# Shaping a minibinder against a Herminiimonas phage tail protein

The site on this Herminiimonas phage tail protein mixes aromatic and aliphatic side chains with polar amides and exposed backbone, spread over strands and loops. A binder has to cover the greasy parts without stranding polar groups that would otherwise bond to water.

Target sequence, possibly one domain of the protein: MKCIDVFQADYKGFLLFQTVANELALAPGVFNRPYLSYDERPHEAPPGMVNRRNLPINDAWVLVEDHRDDVLYYVVAPATEEKPAVIAQYHLDQLVEVDGVQVSYDGGGPIPYWLTDVAPVPAPAPAPEQLT

Starting design, a helical minibinder of 77 residues: MSEEELEEILEDLEYIFEELKLILEEMKAKGSDPEKIAYLEHVIDDLEFILETEFSPEGYESEYKLFKHMMQEFRNQ

All structures and binding effects here are predicted, not measured, and could be wrong. Mutations are always in the binder, and each design is compared with the parent, the best design so far.

## Helices 2 and 3 and their connecting loop

Design 1. In helix 2, D46 hydrogen-bonds to the backbone of target Y35; in helix 3, H69 rests on target F17. If we make D46Q and H69R, do we lose predicted affinity?

Result: Yes, it falls, and no reliable binding pose emerges. Glutamine may be too long for the backbone bond, but the two effects cannot be separated.

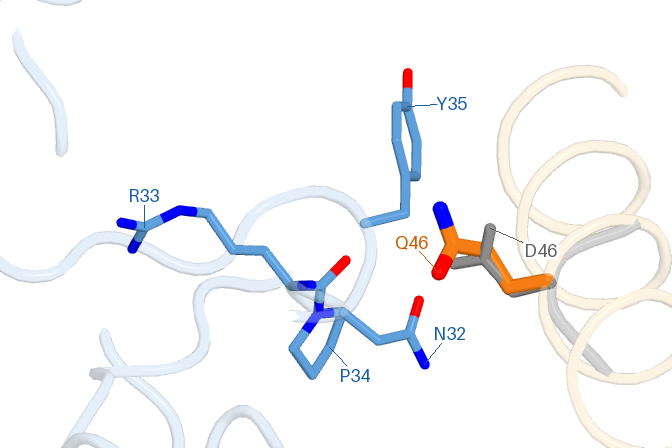
D46Q overlaid on the parent's pose near target N32, R33, P34 and Y35, with the old side chain gray, the new one orange and target residues blue. In every panel, a dashed line is a polar contact in that particular model; the text counts only contacts that most of the models share.

Design 2. Loop residue S56 touches target M1, and L66 in helix 3 lies against target F17 and P34. Evaluate S56N with L66I: better binder, worse or equivalent?

Result: Predicted to be worse, with an uncertain pose. Isoleucine branches nearer the backbone and may fit these rings poorly, though S56N could also be responsible.

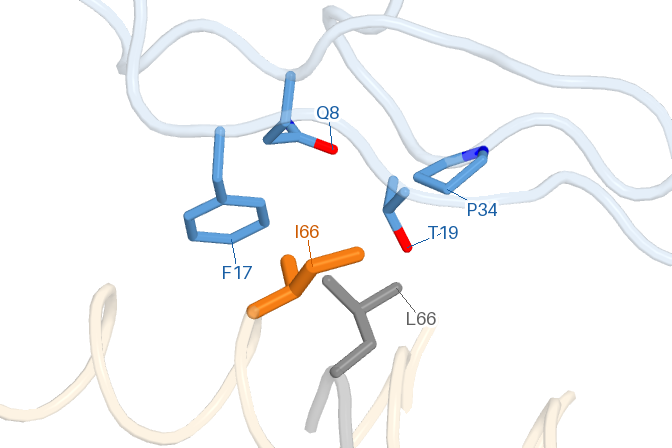
L66I beside target Q8, F17, T19 and P34.

Design 3. I50 in helix 2 only grazes target N32. Is the I50H variant predicted to bind more strongly than the parent?

Result: No, more weakly, and its placement is unclear. So faint a contact explains little; perhaps isoleucine supports the binder's own packing.

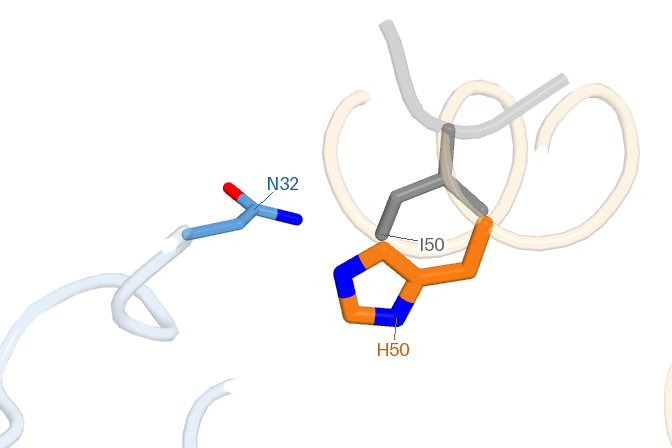
I50H beside target N32.

Design 4. E58 in helix 3 has no lasting target contact, while L66 meets target F17 and P34. True or false: E58K with L66E changes predicted binding very little.

Result: False; it deteriorates, leaving no dependable pose. A charge against nonpolar rings is the likelier cause, although neither mutation is tested alone.

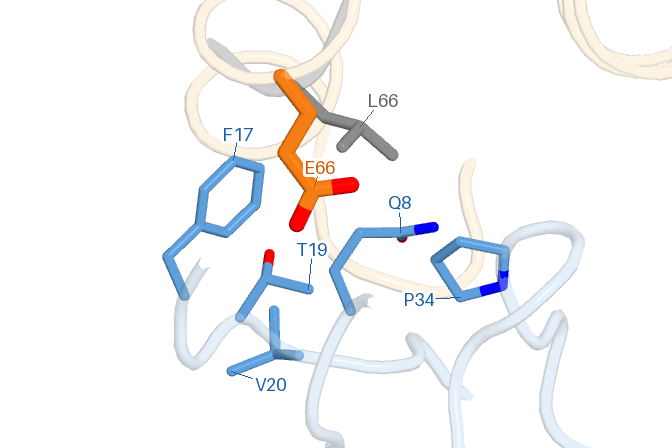
L66E overlaid on the parent's pose near target F17, T19 and P34.

Design 5. E35 in helix 2 leans on target Y11. Does E35Q tend to improve or spoil predicted binding?

Result: It seems to do neither, so the parent stays. Q35 only brushes Y11, suggesting that neither the charge nor close contact matters much here.

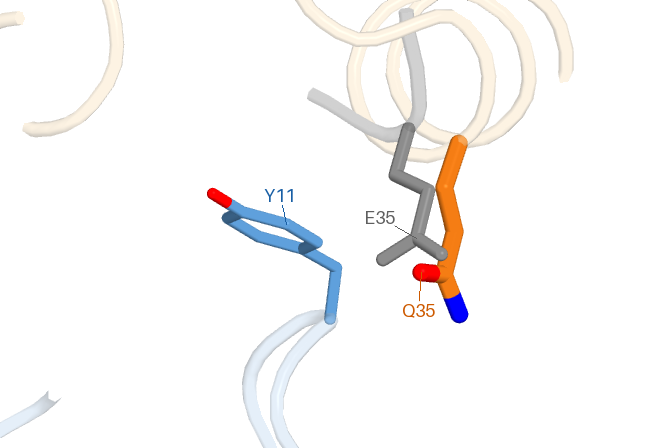
E35Q beside target Y11.

Design 6. Y39 in helix 2 nestles against target Y11, Y35 and L36, and L66 against target F17 and P34. Do Y39T and L66E together cost predicted affinity?

Result: Yes, it falls, and the pose is unresolved. Each mutation removes hydrophobic surface from a different patch, so either could account for the loss.

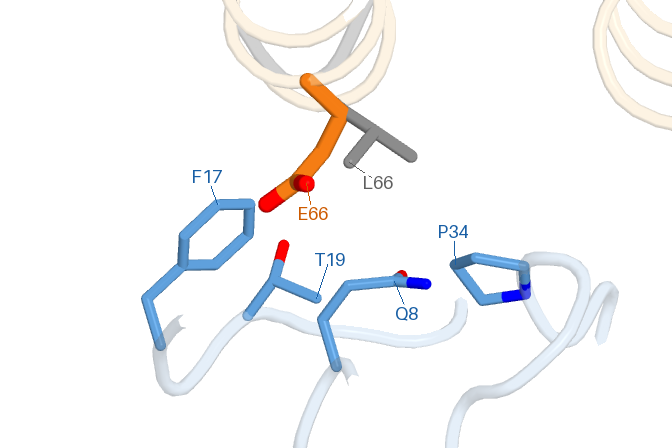
L66E overlaid on the parent's pose near target Q8, F17, T19 and P34.

Design 7. D46 bonds to the backbone of target Y35, and S56 touches target M1. Evaluate D46M with S56T: better, worse or equivalent?

Result: A worse binder in the model, without a trustworthy pose. Methionine is a poor substitute for a hydrogen-bonding carboxylate, though S56T may contribute.

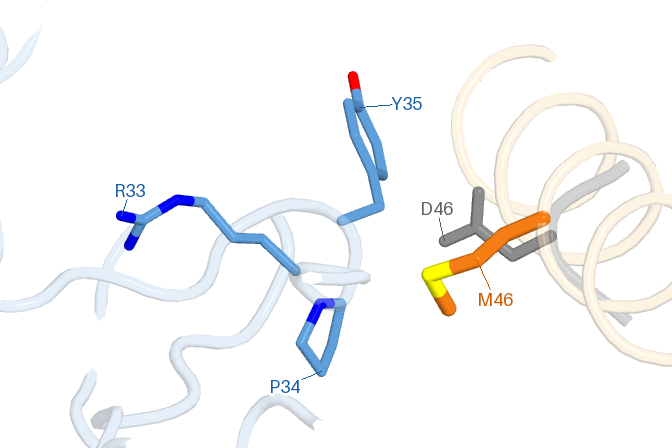
D46M beside target R33, P34 and Y35.

## Around the start of helix 3

Design 8. Loop residue F55 sits against target N22 and L24. Is the F55Y variant expected to bind more strongly than the parent?

Result: No, it is about equivalent and is not kept. Y55 still meets N22 and hydrogen-bonds to target N32, but loses the L24 contact. The gain and loss may cancel.

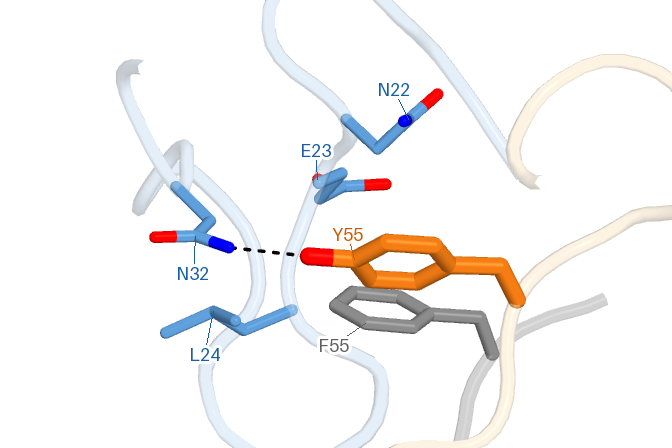
F55Y among target N22, E23, L24 and N32.

Design 9. F55 covers target N22 and L24, and E63 in helix 3 hydrogen-bonds to that same N22. True or false: F55L with E63A changes predicted binding very little.

Result: False; it deteriorates, and the pose becomes doubtful. A ring and a polar partner disappear together, probably loosening the hold around N22.

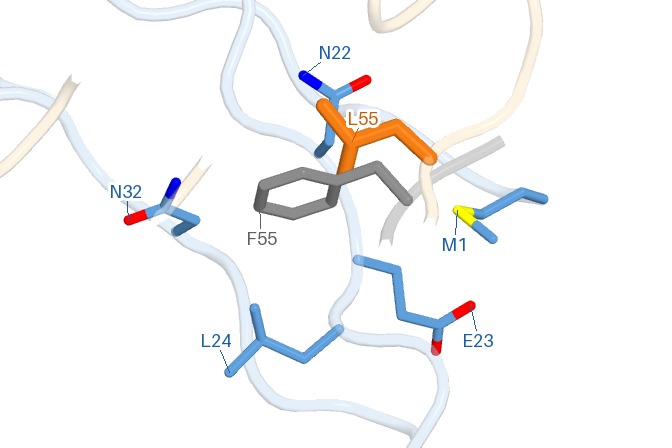
F55L near target N22, L24 and N32.

Design 10. E58 makes no persistent contact with the target. Does E58R tend to improve or spoil predicted binding?

Result: Apparently neither, and the parent stays. R58 does not engage the target either. Since reversing this charge is tolerated, L66E looks more suspect in design 4.

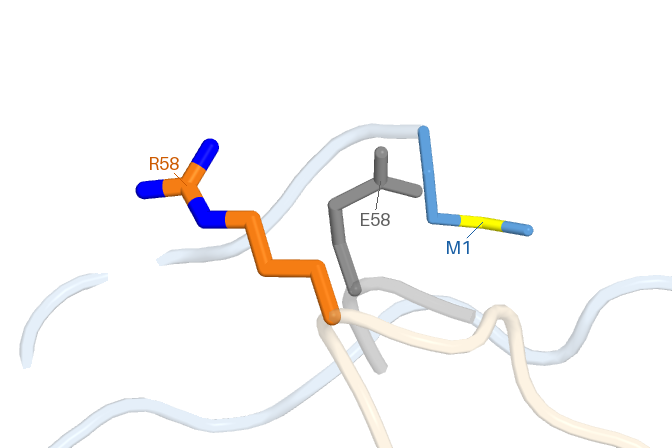
E58R shown with target M1.

Design 11. The ring of F55 lies on target N22 and L24. If we make F55A, do we lose predicted affinity?

Result: Yes, it falls, with no convincing pose. Tyrosine is tolerated here and alanine is not, which suggests that this spot needs a broad side chain.

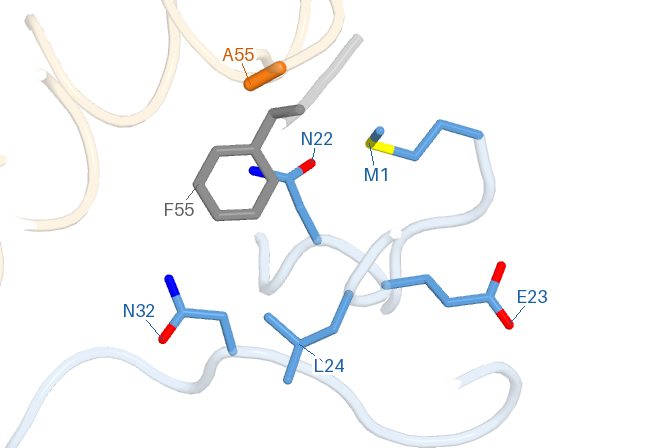
F55A near target N22, L24 and N32.

## Along helix 3 and across to helix 2

Design 12. E73, late in helix 3, has no stable target contact. Evaluate E73W: better, worse or equivalent?

Result: Predicted to be a far better binder, it becomes the parent. W73 spreads over target D10, Y11 and L16. Binder Y39 also gains contact with D10 and hydrogen bonds to target Q8 and the backbone of target A9. The large indole probably buries surface that glutamate leaves uncovered, and may help seat helix 2.

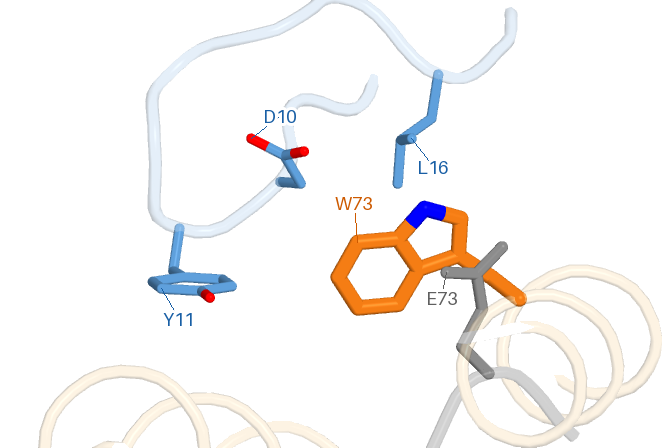
E73W beside target D10, Y11 and L16.

Design 13. In the starting design, D46 bonds to the backbone of target Y35 and S56 touches target M1. Is the new parent with D46H and S56F predicted to bind more strongly?

Result: No, far more weakly, and no credible pose is found. Histidine may miss the backbone bond, or phenylalanine may crowd the loop. W73 does not protect against the pair.

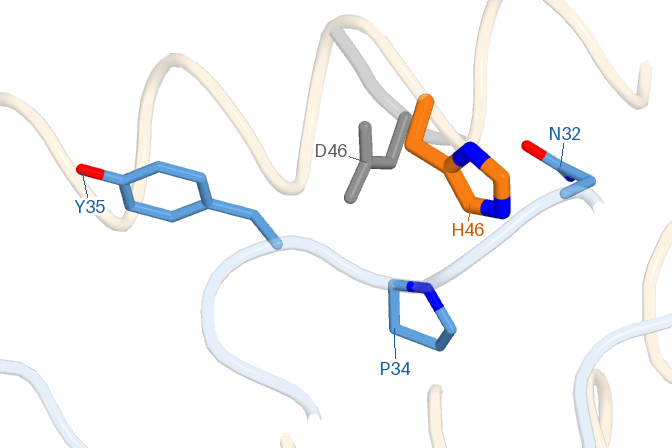
D46H overlaid on the parent's pose near target N32, P34 and Y35.

Design 14. G59, early in helix 3, makes only glancing contact with target N22. True or false: G59Q changes predicted binding very little.

Result: False; it improves, and this design becomes the parent, carrying W73 and Q59. Q59 lies against target M1 and N22. Its backbone hydrogen-bonds to N22, and its side chain to the backbone of target E23. Glutamine seems to bridge a gap to this polar edge, and may also steady the helix better than glycine.

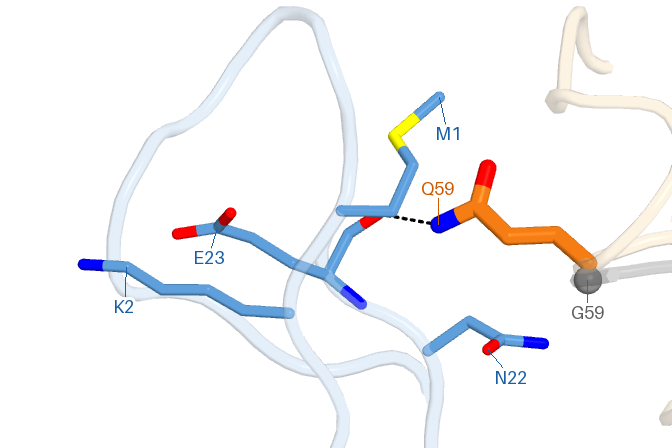
G59Q among target M1, K2, N22 and E23.

Design 15. M70 in helix 3 fits against target Q8, L16 and F17. Does M70I tend to improve or spoil predicted binding?

Result: It spoils it badly, and the pose is no longer dependable. Isoleucine is also hydrophobic, so its shorter, branched shape is the likely problem.

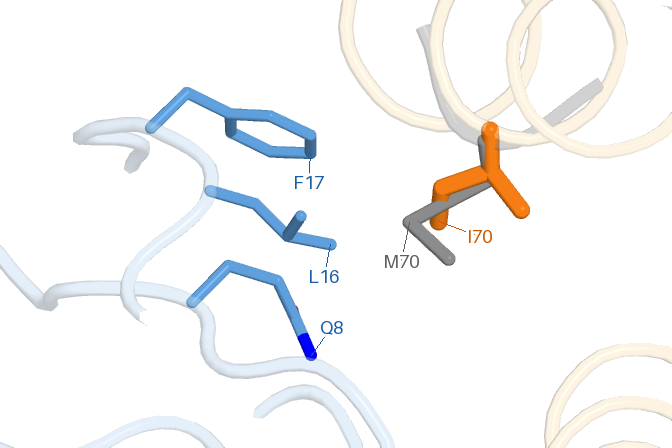
M70I overlaid on the parent's pose near target Q8, L16 and F17.

Design 16. The parent still has M70 against target Q8, L16 and F17. Does M70T cost predicted affinity?

Result: Yes, it falls sharply, again without a clear pose. Threonine and isoleucine both branch at the beta carbon, and both probably lack the reach and flexibility this surface requires.

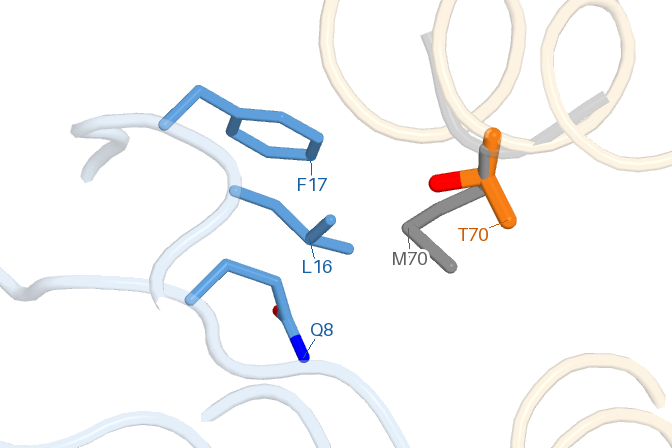
M70T overlaid on the parent's pose near target Q8, L16 and F17.

Design 17. Y39 contacts target D10, Y11, Y35 and L36 and hydrogen-bonds to target Q8 and the A9 backbone. H69 rests on target F17. Evaluate Y39F with H69R: better, worse or equivalent?

Result: A better binder by prediction, and both mutations are kept. F39 retains the packing without the hydrogen bonds, so the hydroxyl appears dispensable. R69 stays on F17 and reaches the backbone of target Q18 with a hydrogen bond. Neither mutation can take sole credit. H69R's presence here points to D46Q as the trouble in design 1, although the parents differ.

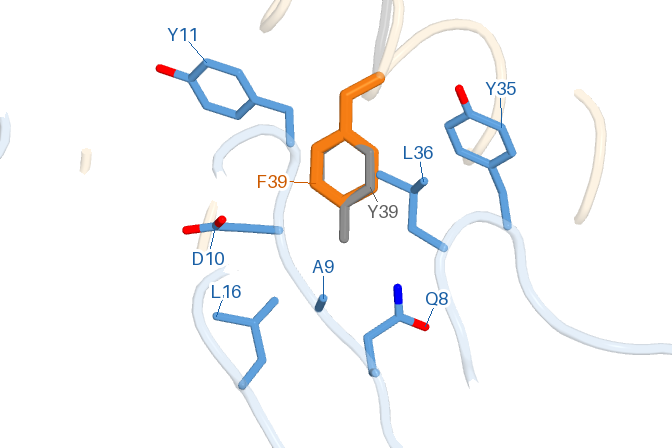
Y39F near target Q8, A9, D10, Y11, Y35 and L36.

## What this target wants from a binder

Design 17 is the best overall, carrying Y39F, G59Q, H69R and E73W. It is predicted to bind far better than the start, with a confidently modelled interface.

Final sequence: MSEEELEEILEDLEYIFEELKLILEEMKAKGSDPEKIAFLEHVIDDLEFILETEFSPEQYESEYKLFKRMMQWFRNQ

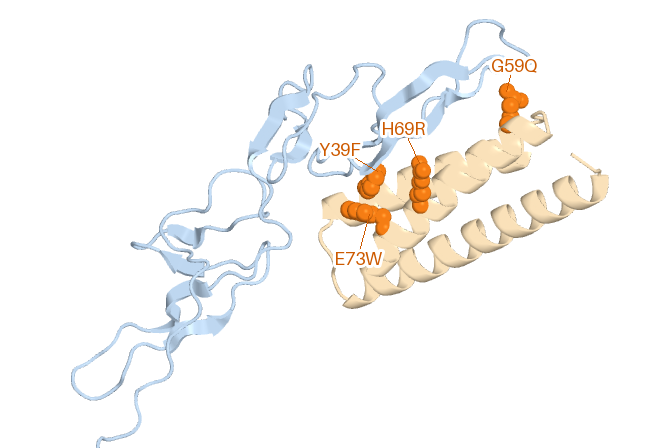
The final complex, with the target pale blue, the binder pale orange and side chains that differ from the start as orange spheres.

The predictions favor broad hydrophobic coverage: tryptophan at binder position 73 over target D10, Y11 and L16, and an aromatic ring at 39 against target Y11, Y35 and L36. They favor methionine at 70 and leucine at 66 around target F17, and phenylalanine or tyrosine at 55 beside target N22. Binder H42 and F49 also contact the target, but are untested.

Polar side chains appear most useful where they reach target backbone: binder D46 to Y35, Q59 to E23 and R69 to Q18. Binder S62 and E63 add hydrogen bonds to target N22. Positions 35 and 58 tolerate the charge changes tried.

The predictions argue against short, beta-branched residues at 70, alanine at 55 and histidine at 50. Replacing D46, S56, E63 or L66 also looks risky, though that evidence comes only from paired mutations.